A histidine sits on a loop of the DUF4279 domain-containing protein from Jeotgalibacillus, and in the starting antibody Fv three aromatic residues gathered around it. The site also took in neighbouring strands and loops, mixing hydrophobic and acidic side chains.

Target: MVYFKLEAEDFSLEEITARLGISPTLTYKKGDLIHHMEGSSPSFQRSTRWHYGTEEESFDVKVQLDKVLSMLHGKEEVIKTVKTELNAACKIVIVIYMEEGITPGLYLDLPQINFIHSIQAEVDVDLYAHPYADME

Starting Fv: VH: EVQLQQSGPELVKPGASVKISCKTSGYMLFYLGLYWVKQSLGKSLEWIGGNEGYSGKATYKQFFKGKATLTVDKSSSTAYMELRSLTSEDSAVYYCARASLFQQYGMGFWGQGTSVTVSS VL: DIVMTQSQKFMSTSVGDRVSVTCKSSQNVYKFLAWYQQKPGQSPKALIYSTSMRLSGVPDHFTGSGSGTDFTLTISNVQSADLAEYFCQQYEYYPYTFGGGTKLEIK

All structures here were predicted, and each effect comes from comparing modelled interfaces, not from measurement. Residues are numbered sequentially along each chain, not by an antibody scheme.

That histidine, target His35, met heavy-chain Tyr105 and light-chain Phe32 and Tyr91. Elsewhere, heavy-chain Leu101 and Phe102 covered target Met1, and heavy-chain Arg98 formed a salt bridge with target Glu57.

## Mutant 1: heavy-chain 103

Heavy-chain Gln103→Asp replaced a CDR-H3 residue that had no stable contact with the target. The result was a predicted gain, and the substitution was kept. The aspartate found no partner either, although heavy-chain Tyr31 now rested against target His130. The contacts do not clearly explain the gain.

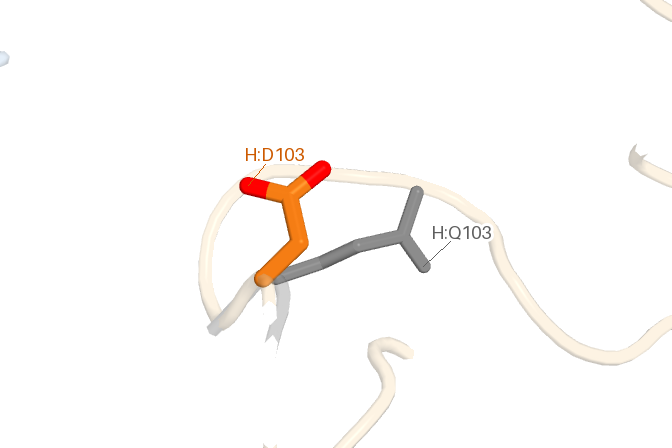
Heavy-chain Gln103→Asp, with the old side chain gray and the new one orange; target residues, blue in close-ups, are too distant to appear here. Throughout, dashed lines are the polar contacts of just the one model drawn; the description keeps to bonds found in a majority of the models.

## Mutant 2: light-chain 94 and 96

Light-chain Tyr94→Arg/Tyr96→Trp changed two CDR-L3 tyrosines that only grazed target Glu38 and His35, respectively. The prediction hardly moved, so neither was retained. Arg94 stayed at the fringe of target Glu38 despite its complementary charge, and Trp96 made no lasting contact.

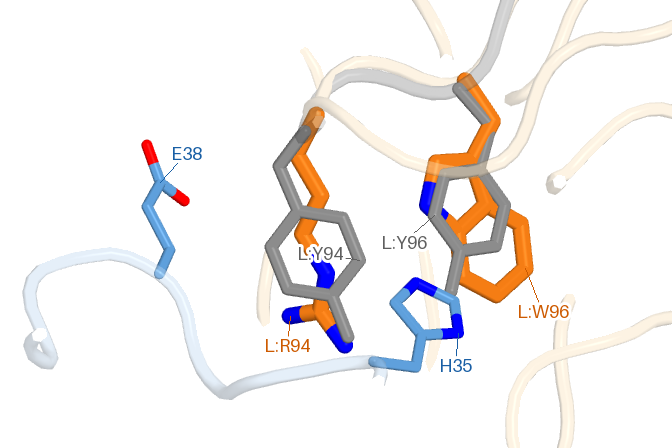
Light-chain Tyr94→Arg/Tyr96→Trp with target His35 and Glu38.

## Mutant 3: heavy-chain 27, 102 and 105

Three aromatics changed in heavy-chain Tyr27→Gln/Phe102→His/Tyr105→Gln. Tyr27 had touched target Phe59, Tyr97 and Glu99, hydrogen-bonding to the Tyr97 backbone. Phe102 had covered target Met1, Thr25 and Gly53 through Glu55, while Tyr105 lay against target His35 and Met37.

A large predicted loss ruled the mutant out. The antibody could no longer be placed reliably on the target. Trading three broad rings for smaller, more polar groups probably removed too much packing, though no single substitution can be blamed.

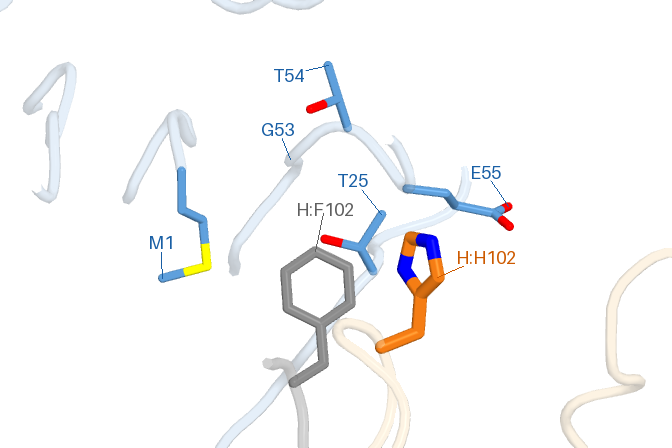
Heavy-chain Phe102→His with target Met1, Thr25, Gly53, Thr54 and Glu55.

## Mutant 4: heavy-chain 54, light-chain 92

Heavy-chain Tyr54→Lys was combined with light-chain Glu92→Leu. The CDR-H2 tyrosine had leaned on target Pro131, and the CDR-L3 glutamate had hydrogen-bonded to target His36. Together they gave a predicted gain and became the best design so far. Lys54 had no regular partner, whereas Leu92 settled against target Leu33. A nonpolar side chain may suit that neighbour better than a carboxylate, which is costly to shield from water.

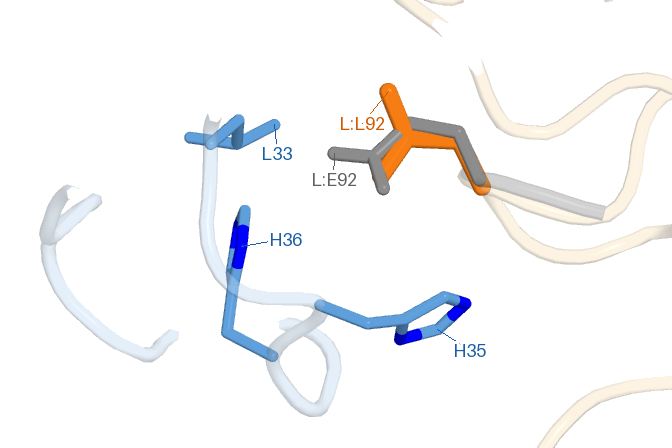
Light-chain Glu92→Leu with target Leu33, His35 and His36.

## Mutant 5: heavy-chain 30 and 102

Heavy-chain Phe30→Lys/Phe102→Trp replaced a CDR-H1 ring lying on target His130 and the CDR-H3 ring over target Met1 and its neighbours. This pair was carried forward with a predicted gain.

Lys30 formed a salt bridge with target Glu99. Trp102 kept the phenylalanine's contacts, reached target Tyr3 and Leu26, and hydrogen-bonded to the backbone of target Thr54. An indole offers more surface than a phenyl ring, plus an NH donor, so either the fuller fit or the new charge pair could have helped.

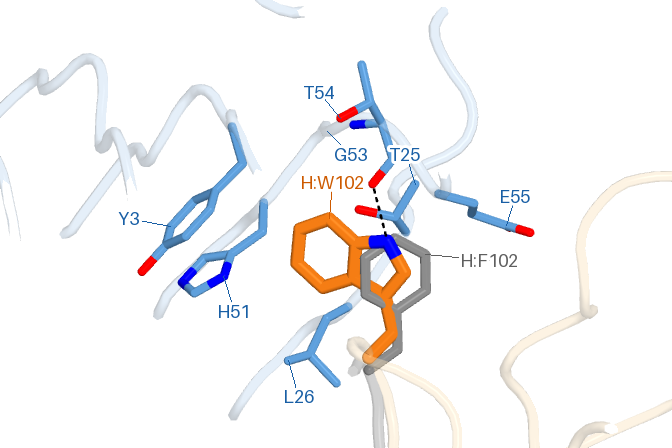
Heavy-chain Phe102→Trp with target residues including Tyr3, Thr25, Leu26 and Thr54.

## Mutant 6: heavy-chain 34

Heavy-chain Leu34→Phe enlarged a CDR-H1 residue that lacked any consistent target contact. The predicted loss was large, and leucine stayed. Phe34 did not engage the target either, but heavy-chain Met28 left target Glu57 and Tyr97, and heavy-chain Lys30 lost its salt bridge. In this sequence background, the added bulk may have displaced the loop.

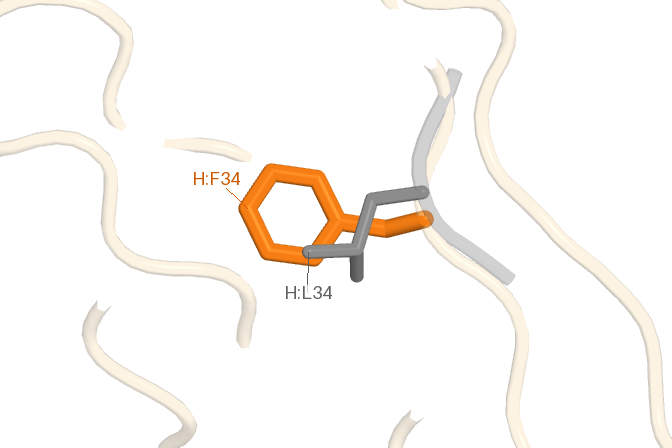
Heavy-chain Leu34→Phe, with no target residue near enough to show.

## Mutant 7: light-chain 53

Light-chain Met53→Ser shortened a CDR-L2 side chain that stretched over target Pro24, Thr25 and Leu26. It was discarded after a large predicted loss. Serine merely brushed target Thr25, the antibody shifted, and heavy-chain Trp102 came away from target Tyr3, Thr25 and Gly53. Hydrophobic bulk here seems to brace the adjoining interface.

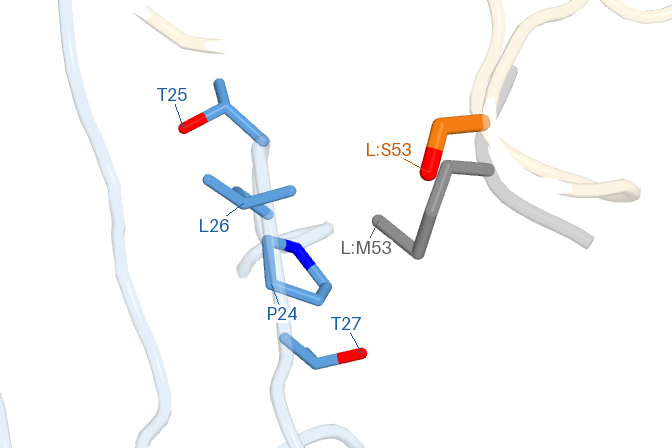
Light-chain Met53→Ser with target Pro24 through Thr27.

## Mutant 8: light-chain 49

In the framework, light-chain Tyr49→Trp replaced a residue hydrogen-bonded to the backbone of target Thr25. Neither gain nor loss was predicted, and tyrosine remained. Tryptophan gave up the bond and lay against target Leu26, while heavy-chain Trp102 and light-chain Met53 lost some packing. These changes may have cancelled out.

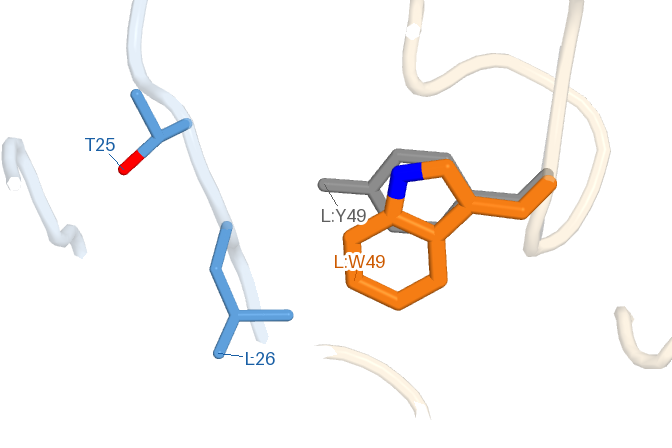
Light-chain Tyr49→Trp with target Thr25 and Leu26.

## Mutant 9: heavy-chain 31 and 101

Next came heavy-chain Tyr31→Leu/Leu101→Gln. Tyr31 had pressed against target Tyr97 and hydrogen-bonded to the backbone of target Met98, and Leu101 had touched target Met1 and Glu57. The pair brought a large predicted loss and was dropped. No trustworthy binding orientation emerged. Leucine cannot supply tyrosine's side-chain hydrogen bond, and glutamine puts a polar amide beside a methionine, so either could have been responsible.

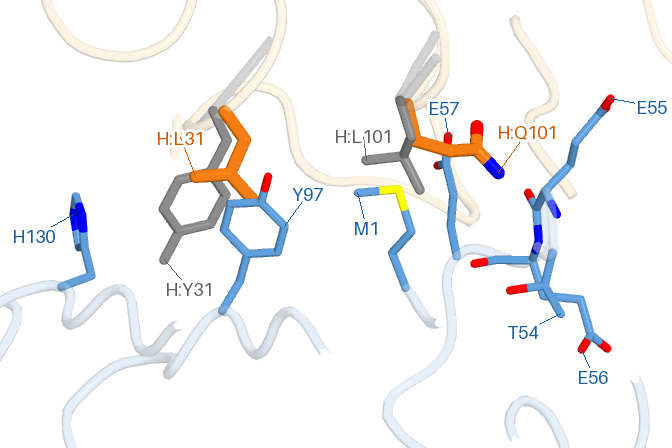
Heavy-chain Tyr31→Leu/Leu101→Gln, overlaid on the earlier design's pose, with target residues including Met1, Glu57 and Tyr97.

## Mutant 10: heavy-chain 101 and 105

Heavy-chain Leu101→Ile/Tyr105→Pro altered the leucine on target Met1 and Glu57 and the tyrosine on target His35. A large predicted loss followed, and neither was kept. The modelled complex was too uncertain for contacts to be read. Proline removes the aromatic ring and restricts the backbone, while isoleucine branches close to the main chain, so either might have distorted CDR-H3.

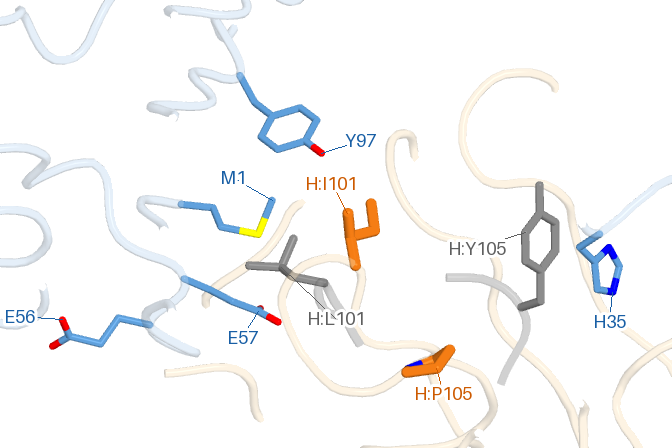
Heavy-chain Leu101→Ile/Tyr105→Pro, overlaid on the earlier design's pose, with target residues including Met1, His35 and Glu57.

## Mutant 11: light-chain 92

Light-chain Leu92→Glu restored the starting residue at a position now making a backbone hydrogen bond to target His35. The reversal produced a large predicted loss, so leucine stayed.

Glutamate only skimmed target Leu33, His35 and His36. Light-chain Tyr93 let go of target His36, and heavy-chain Trp102 lost its bond to target Thr54. This lone substitution shows that leucine mattered in its own right, perhaps by keeping CDR-L3 seated against the histidine loop.

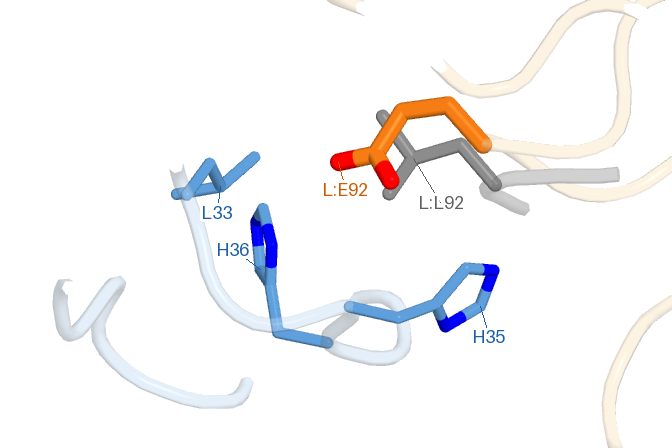
Light-chain Leu92→Glu with target Leu33, His35 and His36.

## Mutant 12: light-chain 53 and 55

Light-chain Met53→Ile/Leu55→Ala changed the methionine spanning target Pro24 through Leu26 and a leucine in marginal contact with target Glu55. The prediction was level with the best design so far, which stood. Ile53 held only target Leu26, and Ala55 had no persistent contact. Set beside the serine mutant, this suggests that a hydrophobic contact with target Leu26 is the useful part of light-chain position 53.

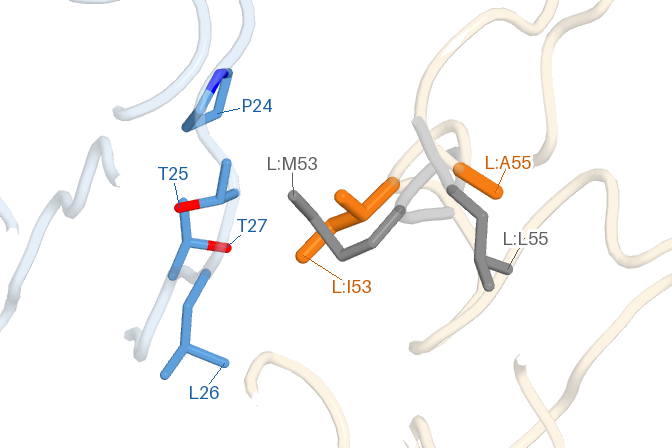
Light-chain Met53→Ile/Leu55→Ala with target Pro24 through Thr27.

## Mutant 13: heavy-chain 99 and 106, light-chain 49

Heavy-chain Ala99→Ser/Gly106→Ala accompanied light-chain Tyr49→Phe. Neither CDR-H3 residue had a stable target contact, while the tyrosine bonded to the backbone of target Thr25. With a predicted gain, all three entered the best design so far.

Phe49, lacking the hydroxyl, rested on target Leu26. Ser99 and Ala106 still had no regular partners, but heavy-chain Trp102 reached target His51. A subtle reshaping of CDR-H3 is plausible, although the contributions cannot be separated.

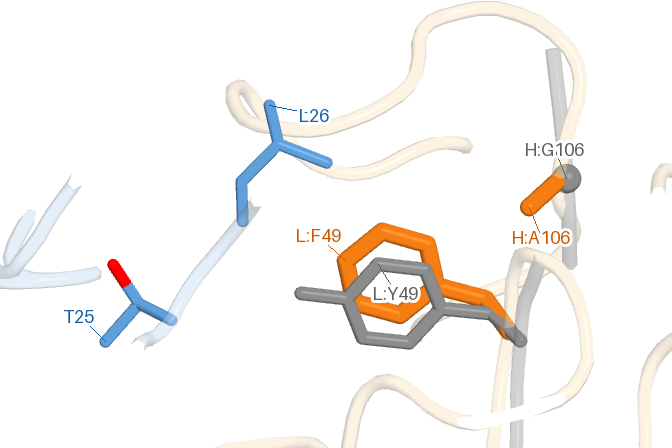
Light-chain Tyr49→Phe and heavy-chain Gly106→Ala with target Thr25 and Leu26.

## Mutant 14: heavy-chain 33 and 34

Heavy-chain Gly33→Asn/Leu34→Phe enlarged adjacent CDR-H1 residues, neither in lasting contact with the target. Essentially no change was predicted, and the pair was set aside. Neither new residue engaged the target, and heavy-chain Tyr31 lost its bond to target Met98. The earlier cost of Phe34 thus appears to depend on context, with Asn33 or the intervening substitutions possibly offsetting it.

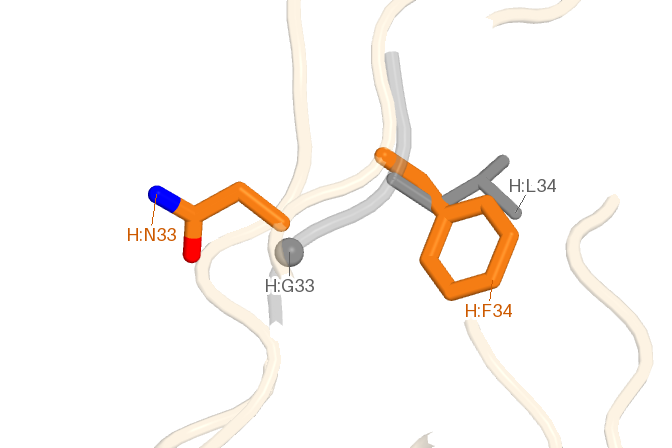
Heavy-chain Gly33→Asn/Leu34→Phe, with no target residue close enough to draw.

## Mutant 15: heavy-chain 33, light-chain 94

Heavy-chain Gly33→Asn was paired this time with light-chain Tyr94→Glu. The glycine had no consistent target contact, and the tyrosine just reached target Glu38. The combination earned a predicted gain and was adopted. Asn33 still had no partner, and Glu94 only grazed the like-charged target Glu38, so the contacts leave this gain unexplained.

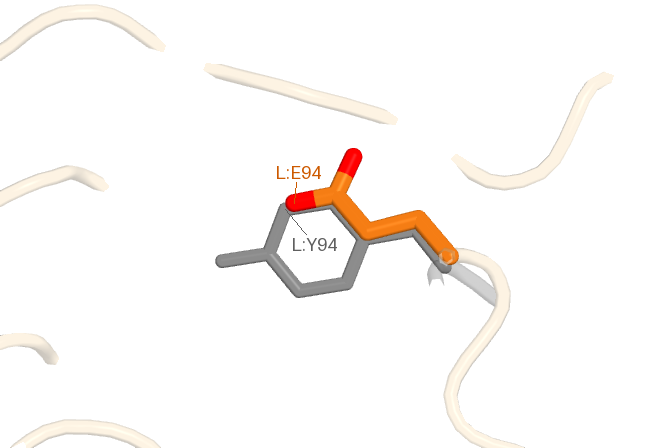
Light-chain Tyr94→Glu, with no target residue near enough to appear.

## Mutant 16: heavy-chain 101 and 105, light-chain 32

Heavy-chain Leu101→Phe/Tyr105→Ile was joined by light-chain Phe32→His. Leu101 had nestled among target Met1, Glu57, Tyr97 and Pro131. Both aromatics had touched target His35, with Phe32 also covering target Leu33. The outcome was a large predicted loss, and the mutant was rejected.

Phe101 lost target Pro131, His32 lost target Leu33, and heavy-chain Trp102 parted from target His51. Ile105 and His32 still met target His35, but may have enclosed it less well than the larger rings had.

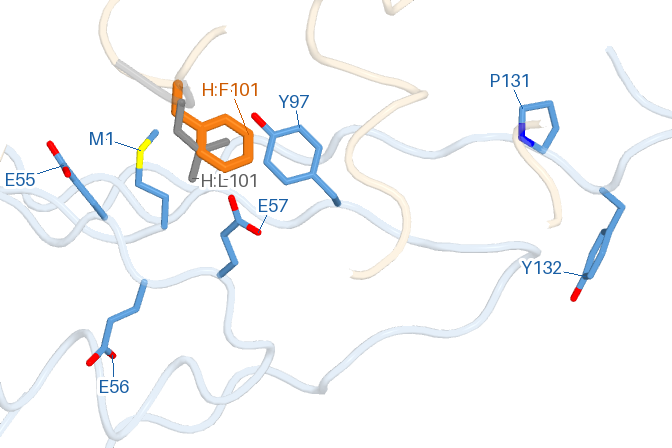
Heavy-chain Leu101→Phe with target residues including Met1, Glu57, Tyr97 and Pro131.

## The resulting design

Mutant 15 was the best overall, a large predicted gain over the start with a confidently modelled interface. It carried heavy-chain Phe30→Lys/Gly33→Asn/Tyr54→Lys/Ala99→Ser/Phe102→Trp/Gln103→Asp/Gly106→Ala and light-chain Tyr49→Phe/Glu92→Leu/Tyr94→Glu.

Final Fv: VH: EVQLQQSGPELVKPGASVKISCKTSGYMLKYLNLYWVKQSLGKSLEWIGGNEGKSGKATYKQFFKGKATLTVDKSSSTAYMELRSLTSEDSAVYYCARSSLWDQYAMGFWGQGTSVTVSS VL: DIVMTQSQKFMSTSVGDRVSVTCKSSQNVYKFLAWYQQKPGQSPKALIFSTSMRLSGVPDHFTGSGSGTDFTLTISNVQSADLAEYFCQQYLYEPYTFGGGTKLEIK

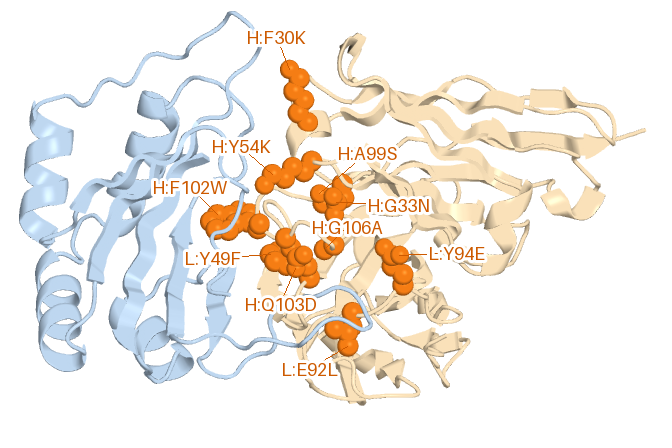
The final complex, with the target pale blue, the antibody pale orange and side chains that differ from the start as orange spheres.

The predictions favor a hydrophobic centre in CDR-H3: leucine at heavy-chain 101 among target Met1, Tyr97 and Pro131, and a large aromatic at heavy-chain 102, where tryptophan spanned the strands and bonded to the backbone of target Thr54. Beside these, the best design kept heavy-chain Tyr27 and Tyr31 on target Tyr97, with salt bridges from heavy-chain Arg98 to target Glu57 and from light-chain Lys31 to target Asp32.

Around target His35, they favor aromatics at heavy-chain 105 and light-chain 32, though these were only changed in combination, and leucine at light-chain 92. Target Leu26 is best met by hydrophobic side chains at light-chain 49 and 53. The choices to avoid are glutamate at light-chain 92, a small polar residue at light-chain 53, extra bulk at heavy-chain 34 without regard to its surroundings, and replacing several of the central packing residues at once.